The target is UPF0102 protein H0V76_00770 from Acidobacteriota.

Target sequence: MLQELGISKQDSRPQRVSSSELGVKGEAMAAKRLEADGYRLVLSNFKVPIGRNTKGVQVTGEIDIVALDGETLCFVEVKTRRKRDFGGPLTAVDRRKQRQITRTARGYRQMFGVWAMPYRFDVVTVVLRKGEPAEIEIVKGFWSEQKFRKQRWSGDNAWSG

Starting minibinder sequence: MSEDEEEVELSREERLDAFILFHRLRYDALTGRLEETGLSREDREEVAAFLRENGRFPLNPYGVITRATRRLMRRFRRRYR

Modelled complex:
Amino acid sequence: MLQELGISKQDSRPQRVSSSELGVKGEAMAAKRLEADGYRLVLSNFKVPIGRNTKGVQVTGEIDIVALDGETLCFVEVKTRRKRDFGGPLTAVDRRKQRQITRTARGYRQMFGVWAMPYRFDVVTVVLRKGEPAEIEIVKGFWSEQKFRKQRWSGDNAWSG
Amino acid sequence: MSEDEEEVELSREERLDAFILFHRLRYDALTGRLEETGLSREDREEVAAFLRENGRFPLNPYGVITRATRRLMRRFRRRYR
């Protein structure tokens, strides 16, 4: 189904997919790998409003995969590249994207009231290889929310320890 | 008190299954996608009532629920795809 959508209309070259279709393929592979590694998938393509930008336009955050690793709530970003694009770090999720995902995860936790639940930000890298199975790596805890907290927040989230 | 009001402790596996079901149902309800799930109109109305009564779902590692709630979640799990 999804692959048929990616191939269809305007592209005269068969089997070459757009960058958005590459992302969809990589997310499906990531989901299968996460399940094989014992994660339980909760939602895909989670979206929630996360505020307004400097121009006053509503911004919607998106998380590729929400999953459980045991009892830990994992917010997963999937990075997909072809092997031909080798030369850059595959685990690089830029700081702006990390901040956006962190805000979106906060929205998730508010929507479901799961503030006390352990949570983590994971990255799955998918490298598509010609004639070979994709190379898939899970990087647990690639970043933490502490990275984006302001020093002057109220402190009402003070924890016992 | 009635048998339905008795609180039951979920096993670890039951808690994770309930967590997933509740989150999927709530998200689909909030985004208007319950019709895509194959649930009947009657079941969608019952899901909505369930979510209103359980708006703060107590699913953390130590949560408990009533027998009635567990029975309802098991029913939705069987029907929800």
């Amino acid at each position: 189904m999804l692959q048929e959508l990616g191939i269809s209309k305007q592209d005269s070259r068969p089997q070459r997919v757009s960058s958005s279709e590459l992302g969809v393929k990589g997310e499906a592979m990531a989901a299968k790998r996460l399940e094989a590694d014992g994660y339980r998938l909760v939602l895909s393509n989670f979206k929630v409003p996360i505020g307004r930008n400097t121009k006053g336009v509503q911004v919607t955050g998106e998380i590729d995969i929400v999953a459980l690793d045991g009892e830990t709530l994992c917010f997963v970003e999937v990075k997909t590249r072809r092997k031909r694009d080798f030369g850059g770090p595959l685990t690089a999720v830029d700081r702006r994207k990390q901040r956006q995902i962190t805000r979106t995860a906060r929205g998730y936790r508010q929507m479901f009231g799961v503030w006390a639940m352990p949570y983590r930000f994971d990255v799955v890298t998918v490298v598509l290889r010609k004639g070979e199975p994709a190379e898939i790596e899970i990087v647990k805890g690639f970043w933490s929310e502490q990275k984006f907290r302001k020093q002057r927040w109220s402190g009402d989230n003070a924890w016992s320890g | 008190m009635s048998e339905d009001e008795e609180e039951v402790e979920l096993s670890r596996e039951e808690r994770l299954d309930a967590f997933i079901l509740f989150h999927r149902l709530r998200y689909d309800a909030l985004t208007g996608r319950l019709e895509e799930t194959g649930l009947s109109r009657e079941d969608r109305e019952e899901v909505a009532a369930f979510l209103r009564e359980n708006g703060r779902f107590p699913l953390n590692p130590y949560g408990v629920i009533t027998r009635a709630t567990r029975r309802l979640m098991r029913r939705f799990r069987r029907r929800y795809r």

All structures and binding changes are computed rather than measured, reflecting how a structure prediction model scores each variant's interface.

The first trial applies Tyr27Phe + Arg44Tyr + Ala68Ser to the starting binder, the initial reference, and underperforms in silico. Phe27 still rests against target Leu43 and Phe46 but lacks the hydroxyl that hydrogen-bonds to the backbone of target Lys47. Binder positions 44 and 68 make no stable target contact before or after, so the lost bond is a plausible cause, although it is not tested alone.

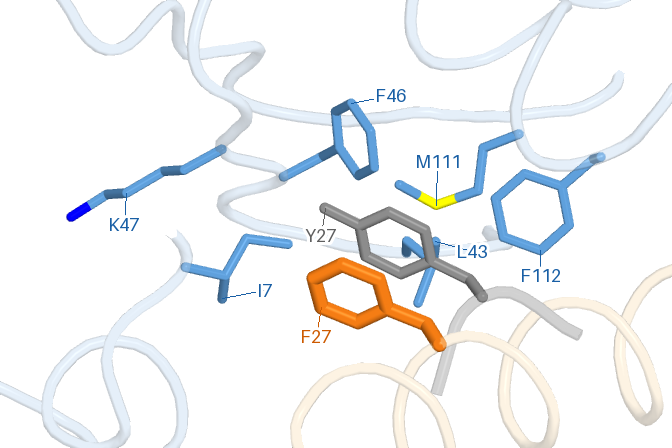
Tyr27Phe, with the old side chain in gray, the new one in orange and target residues, including Leu43, Phe46 and Lys47, in blue. Only one of the repeated predictions is pictured each time, with dashes for its possible hydrogen bonds; some don't hold up in repeat predictions, and the text doesn't count them.

With Arg24Tyr, predicted binding is far weaker. In the reference, Arg24 on the binder's first helix hydrogen-bonds to the backbone of target Leu41 and Val42, whereas the variant cannot be placed reliably on the target. Arginine's flexible chain and multiple donors suit the exposed backbone of a strand, and a rigid phenol probably cannot reproduce that arrangement.

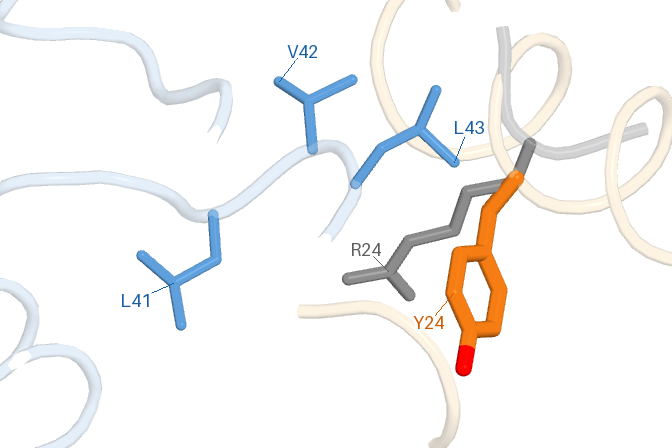
Arg24Tyr beside target Leu41, Val42 and Leu43.

Phe22His + Arg24Glu + Tyr27Phe is far inferior by the score and yields no dependable binding mode. Binder Phe22 has no lasting target contact to lose, but the other edits remove the groups that bond to the backbone of target Leu41, Val42 and Lys47. Given the preceding trial, losing Arg24 may be enough to explain the drop.

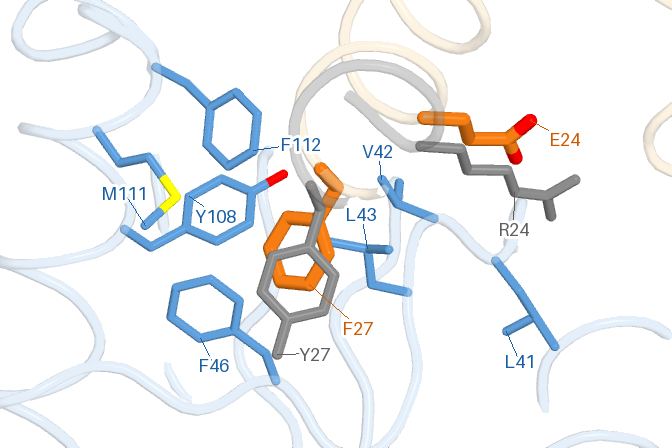
Arg24Glu and Tyr27Phe, overlaid on the reference pose, near target Leu41, Val42, Leu43 and Phe46.

Glu13Ser + Leu16Val + Arg26Gly performs about on a par with the reference in silico and is not kept. Ser13 gives up the salt bridge to target Arg40, while Val16 still lies against that residue. Gly26 loses the hydrogen bond to the backbone of target Met111 and only grazes Phe112, and binder Ile20 parts from target Leu68. These contacts appear dispensable, unless the edits offset one another.

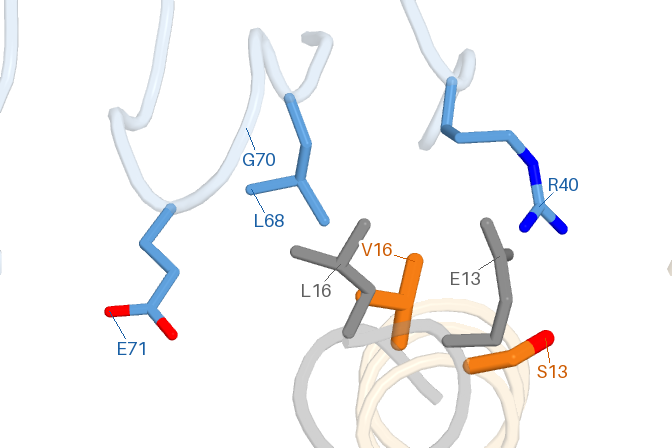
Glu13Ser and Leu16Val with target Arg40, Leu68, Gly70 and Glu71.

Phe19Ile + Arg24Glu + Tyr27Phe underperforms by a wide margin in silico, and its placement on the target is uncertain. The edits remove the ring that meets target Leu68 and Met117, along with the backbone-binding groups at binder positions 24 and 27. A carboxylate cannot donate hydrogen bonds as arginine does, which makes Arg24Glu a likely contributor.

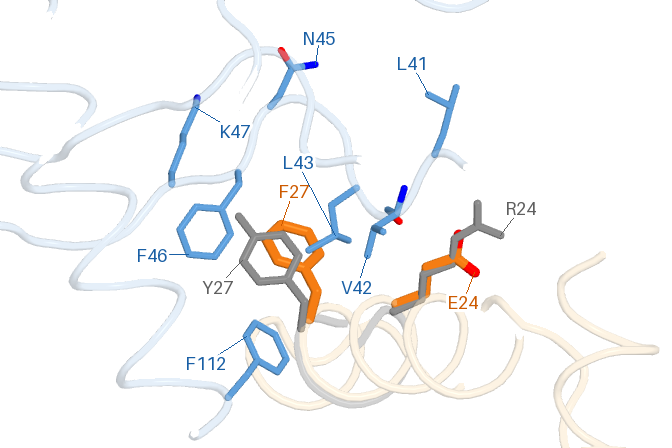
Arg24Glu and Tyr27Phe, superimposed on the reference pose, with target Leu41, Val42, Phe46 and Lys47.

Predicted binding is weaker for Glu13Asp + Phe19Lys + Arg26Tyr. The shorter Asp13 no longer pairs with target Arg40, and Tyr26 leans on target Met111 and Phe112 without the backbone hydrogen bond. Where Phe19 sits against target Leu68 and Met117, Lys19 merely brushes Met117. Since positions 13 and 26 tolerate change in the fourth trial, the likeliest cause is a charged side chain facing this nonpolar patch.

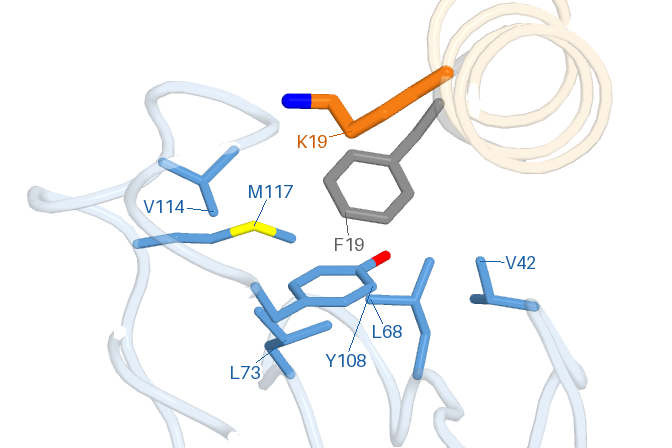
Phe19Lys among target Val42, Leu68, Val114 and Met117.

Phe19Trp + Phe22Leu + Arg26Leu is inferior by the score. Trp19 retains the contacts with target Leu68 and Met117 and also reaches Val42, while position 22 stays out of the interface. Leu26 forfeits the bond to target Met111 and scarcely meets Phe112. The larger ring thus brings no net benefit in this combination, though no single edit can be blamed.

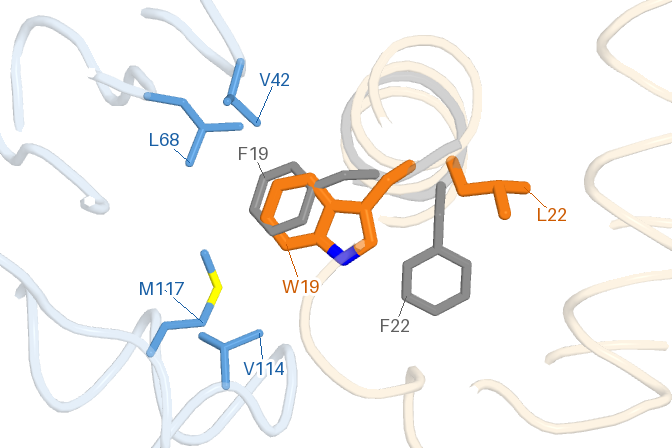
Phe19Trp and Phe22Leu, with the old binder overlaid on the new pose, near target Val42, Leu68 and Met117.

Glu13Ile leaves predicted binding essentially unchanged, and the reference stands. The salt bridge to target Arg40 gives way to a glancing contact. Binder Asp17 also pairs with Arg40, which may make the acid at position 13 redundant.

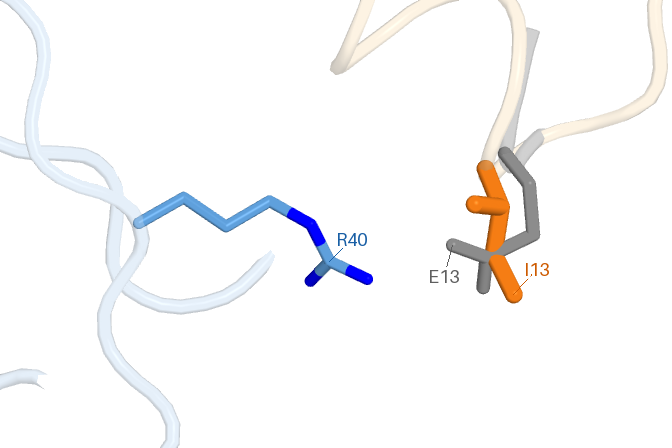
Glu13Ile next to target Arg40.

Arg71Glu roughly matches the reference by the score and is not adopted in this trial. Binder position 71 lies in the third helix, where neither side chain engages the target consistently, so the charge reversal neither makes nor breaks a stable contact.

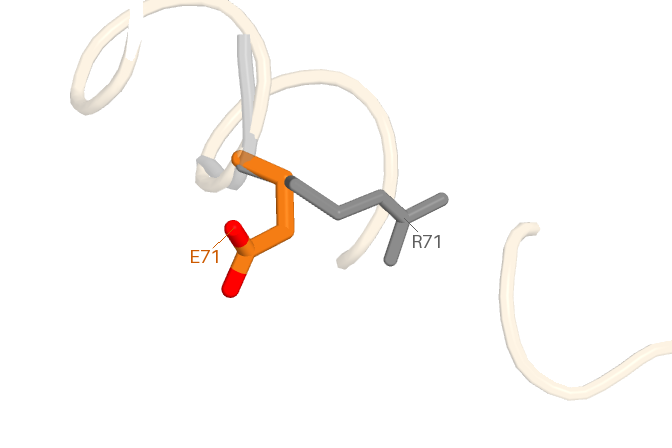
Arg71Glu, with the old binder overlaid on the new pose and no target residue near enough to draw.

His23Trp + Arg26Leu + Tyr27Phe underperforms severely in silico, with no reliable pose. In the reference, binder His23 nestles among target Val42, Tyr108 and Phe112 and hydrogen-bonds to Tyr108. Tryptophan may be too bulky for this site, but the accompanying edits also remove two groups that bond to the target backbone, so the cause is not isolated.

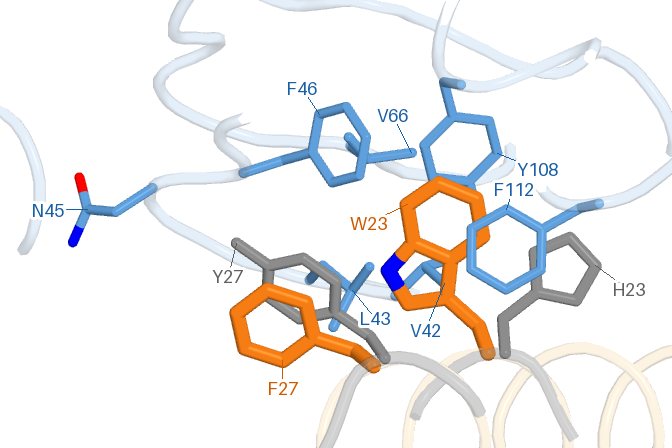
His23Trp and Tyr27Phe, overlaid on the reference pose, with target Val42, Phe46, Tyr108 and Phe112.

Arg26Lys + Gly55Pro outperforms the starting binder in silico and becomes the reference. Like arginine, Lys26 offers a long chain tipped with a donor, and it preserves both the bond to the backbone of target Met111 and the contact with Phe112. Binder position 55, in a loop, has no persistent target contact in either form. The contacts do not explain the gain, although proline might stiffen the loop.

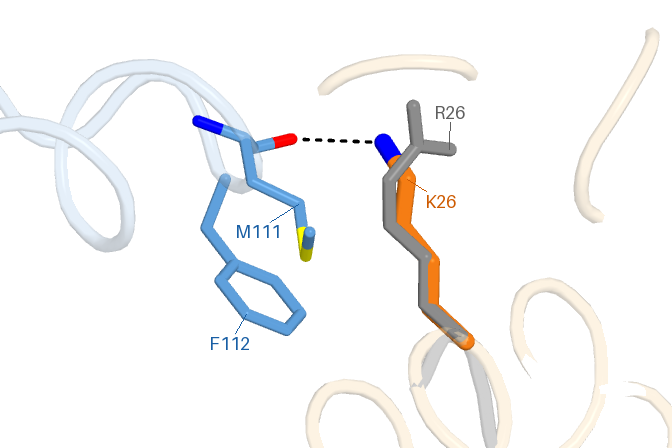
Arg26Lys beside target Met111 and Phe112.

Applied to this new reference, Arg71Glu is superior by the score and is carried forward. The binder residue again has no stable partner on the target, so the contacts offer no explanation. Its earlier neutral result suggests that the effect may depend on the rest of the sequence.

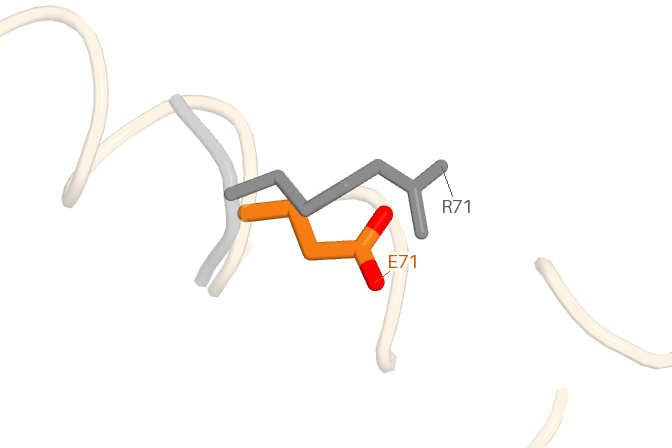
Arg71Glu, with the previous binder superimposed on the new pose and no target residue within drawing range.

For Leu16Ile + His23Gln, predicted binding is weaker. Ile16 stays against target Arg40. Gln23 keeps the hydrogen bond to target Tyr108 and the contacts with Val42 and Phe112, but no longer packs against Tyr108. The binder also shifts, and its Arg12 loses a salt bridge to target Glu71. The histidine ring may provide a fit that a flexible amide cannot.

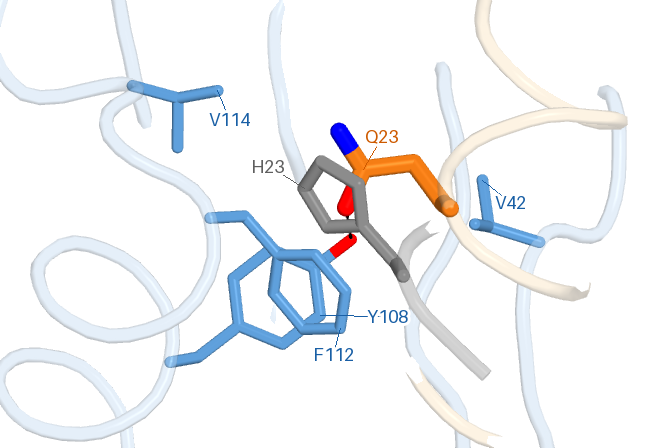
His23Gln among target Val42, Tyr108 and Phe112.

Val64Pro underperforms in silico. Neither residue at this position in the binder's second strand holds a target contact, yet the pose moves: binder Phe19 exchanges target Val114, which it meets in the current reference, for Leu73, and binder Tyr62 reaches target Glu71. Proline lacks a backbone amide hydrogen and may distort the strand, disturbing the interface indirectly.

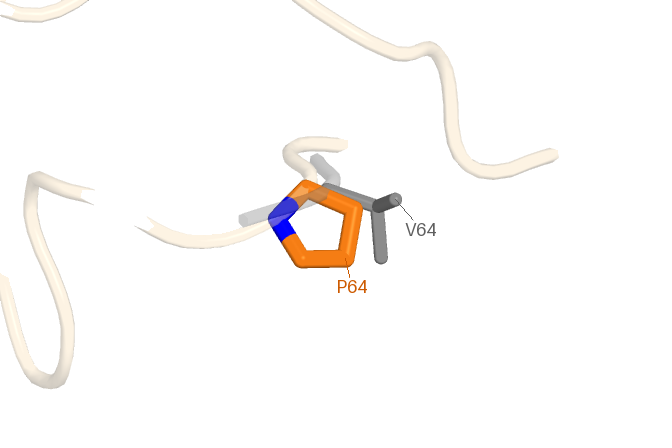
Val64Pro, with the old binder overlaid on the new pose and no target residue close enough to show.

Leu16Glu + His23Met is markedly inferior by the score. Glu16 forms a salt bridge with target Arg40 and touches Leu68, while Met23 keeps histidine's three packing partners but loses the hydrogen bond to target Tyr108. In the shifted pose, binder Phe19 and Tyr27 gain nonpolar contacts, but the salt bridges from binder Arg12 and Arg15 to target Glu71, and from binder Glu13 to target Arg40, disappear. Either the missing hydrogen bond or the crowding of acids around Arg40 could be responsible.

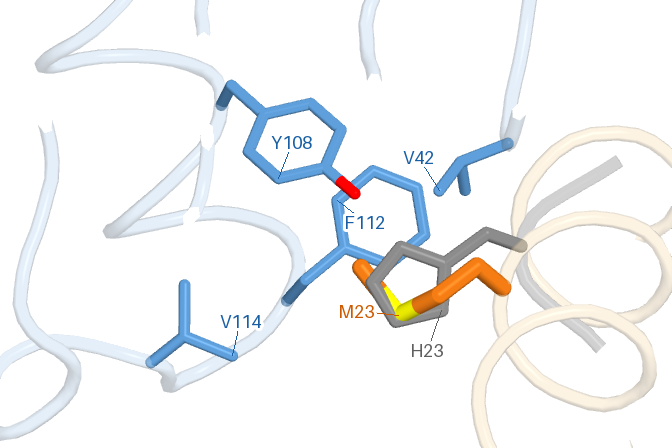
His23Met with target Val42, Tyr108, Phe112 and Val114.

Phe19Asp makes predicted binding much weaker. The reference ring lies against target Leu68, Val114 and Met117, and aspartate maintains none of these contacts. This single edit supports the inference from Phe19Lys that the patch calls for a nonpolar partner.

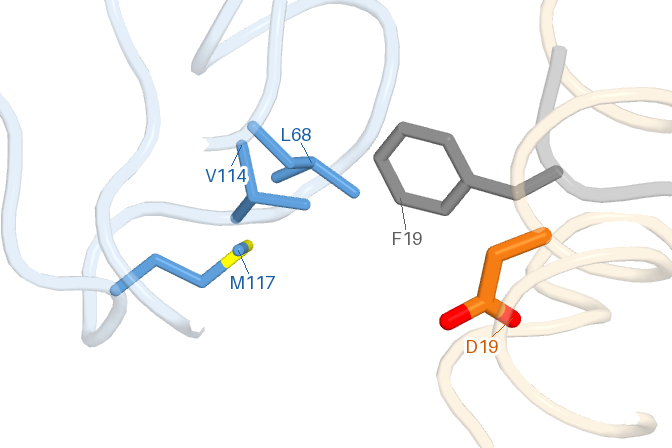
Phe19Asp near target Leu68, Val114 and Met117.

Arg24Thr + Leu30Met strongly underperforms in silico. Met30 rests on target Met111 as leucine does, but the short Thr24 only skims target Val42 and Leu43 and makes neither backbone hydrogen bond. The binder moves, its Phe19 trading target Val114 for Val42 and Leu73 and its Pro61 meeting target Met117. Every variant lacking Arg24 fares far worse, which points to that edit.

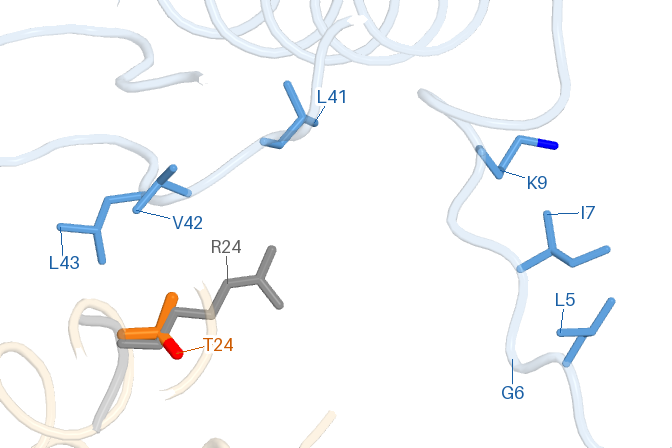
Arg24Thr beside target Leu41, Val42 and Leu43.

With Leu16Ile + Leu59Val + Thr66Ser, predicted binding is stronger, and all three edits are kept. Ile16 packs against target Arg40 as leucine does, while binder positions 59, in a loop, and 66, in the second strand, remain without steady target contacts. Binder Phe19 loses target Val114, and binder Ile20 loses target Leu68, so the contacts do not account for the gain. The result does suggest that His23Gln is the liability in its earlier pairing with Leu16Ile.

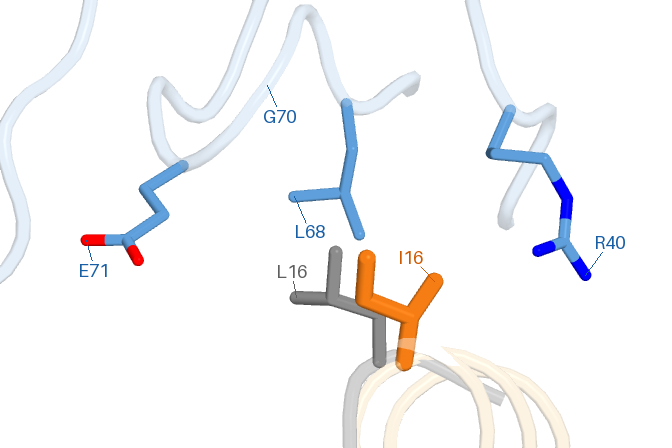
Leu16Ile with target Arg40, Leu68, Gly70 and Glu71.

The best design carries Leu16Ile + Arg26Lys + Gly55Pro + Leu59Val + Thr66Ser + Arg71Glu. It is far superior to the starting binder by the score, and its interface is predicted with confidence.

Final sequence: MSEDEEEVELSREERIDAFILFHRLKYDALTGRLEETGLSREDREEVAAFLRENPRFPVNPYGVISRATRELMRRFRRRYR

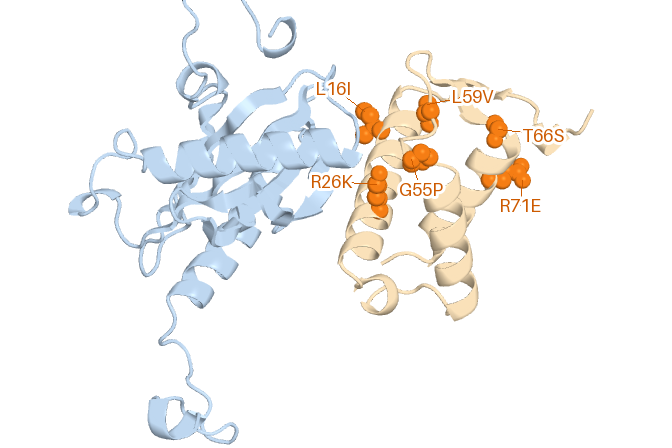
The final complex, with the target in pale blue, the binder in pale orange and the side chains that differ from the start as orange spheres.

The predictions favor a binder whose first helix carries the interface through four main positions. Arg24 donates hydrogen bonds to the backbone of target Leu41 and Val42, and Phe19 covers the nonpolar patch at target Leu68 and Met117. His23 combines a compact ring against target Val42, Tyr108 and Phe112 with a hydrogen bond to Tyr108. Tyr27 lies on target Leu43 and Phe46 while bonding to the backbone of Lys47. The evidence for His23 and Tyr27 comes only from combined edits.

Around this core, the favored design places aliphatic residues at binder positions 16 and 20 against target Arg40, Leu30 against target Met111, and Lys26 at that methionine's backbone. Binder Arg15 pairs with target Glu71, and binder Asp17 and the replaceable Glu13 pair with target Arg40. Binder Arg77 brings a like charge close to Arg40, with untested effect. The predictions disfavor replacing Arg24, placing a charge at position 19 or putting proline at position 64, and probably also altering His23 or removing the Tyr27 hydroxyl. Every gain leaves the four core residues intact and includes an edit outside the contact surface.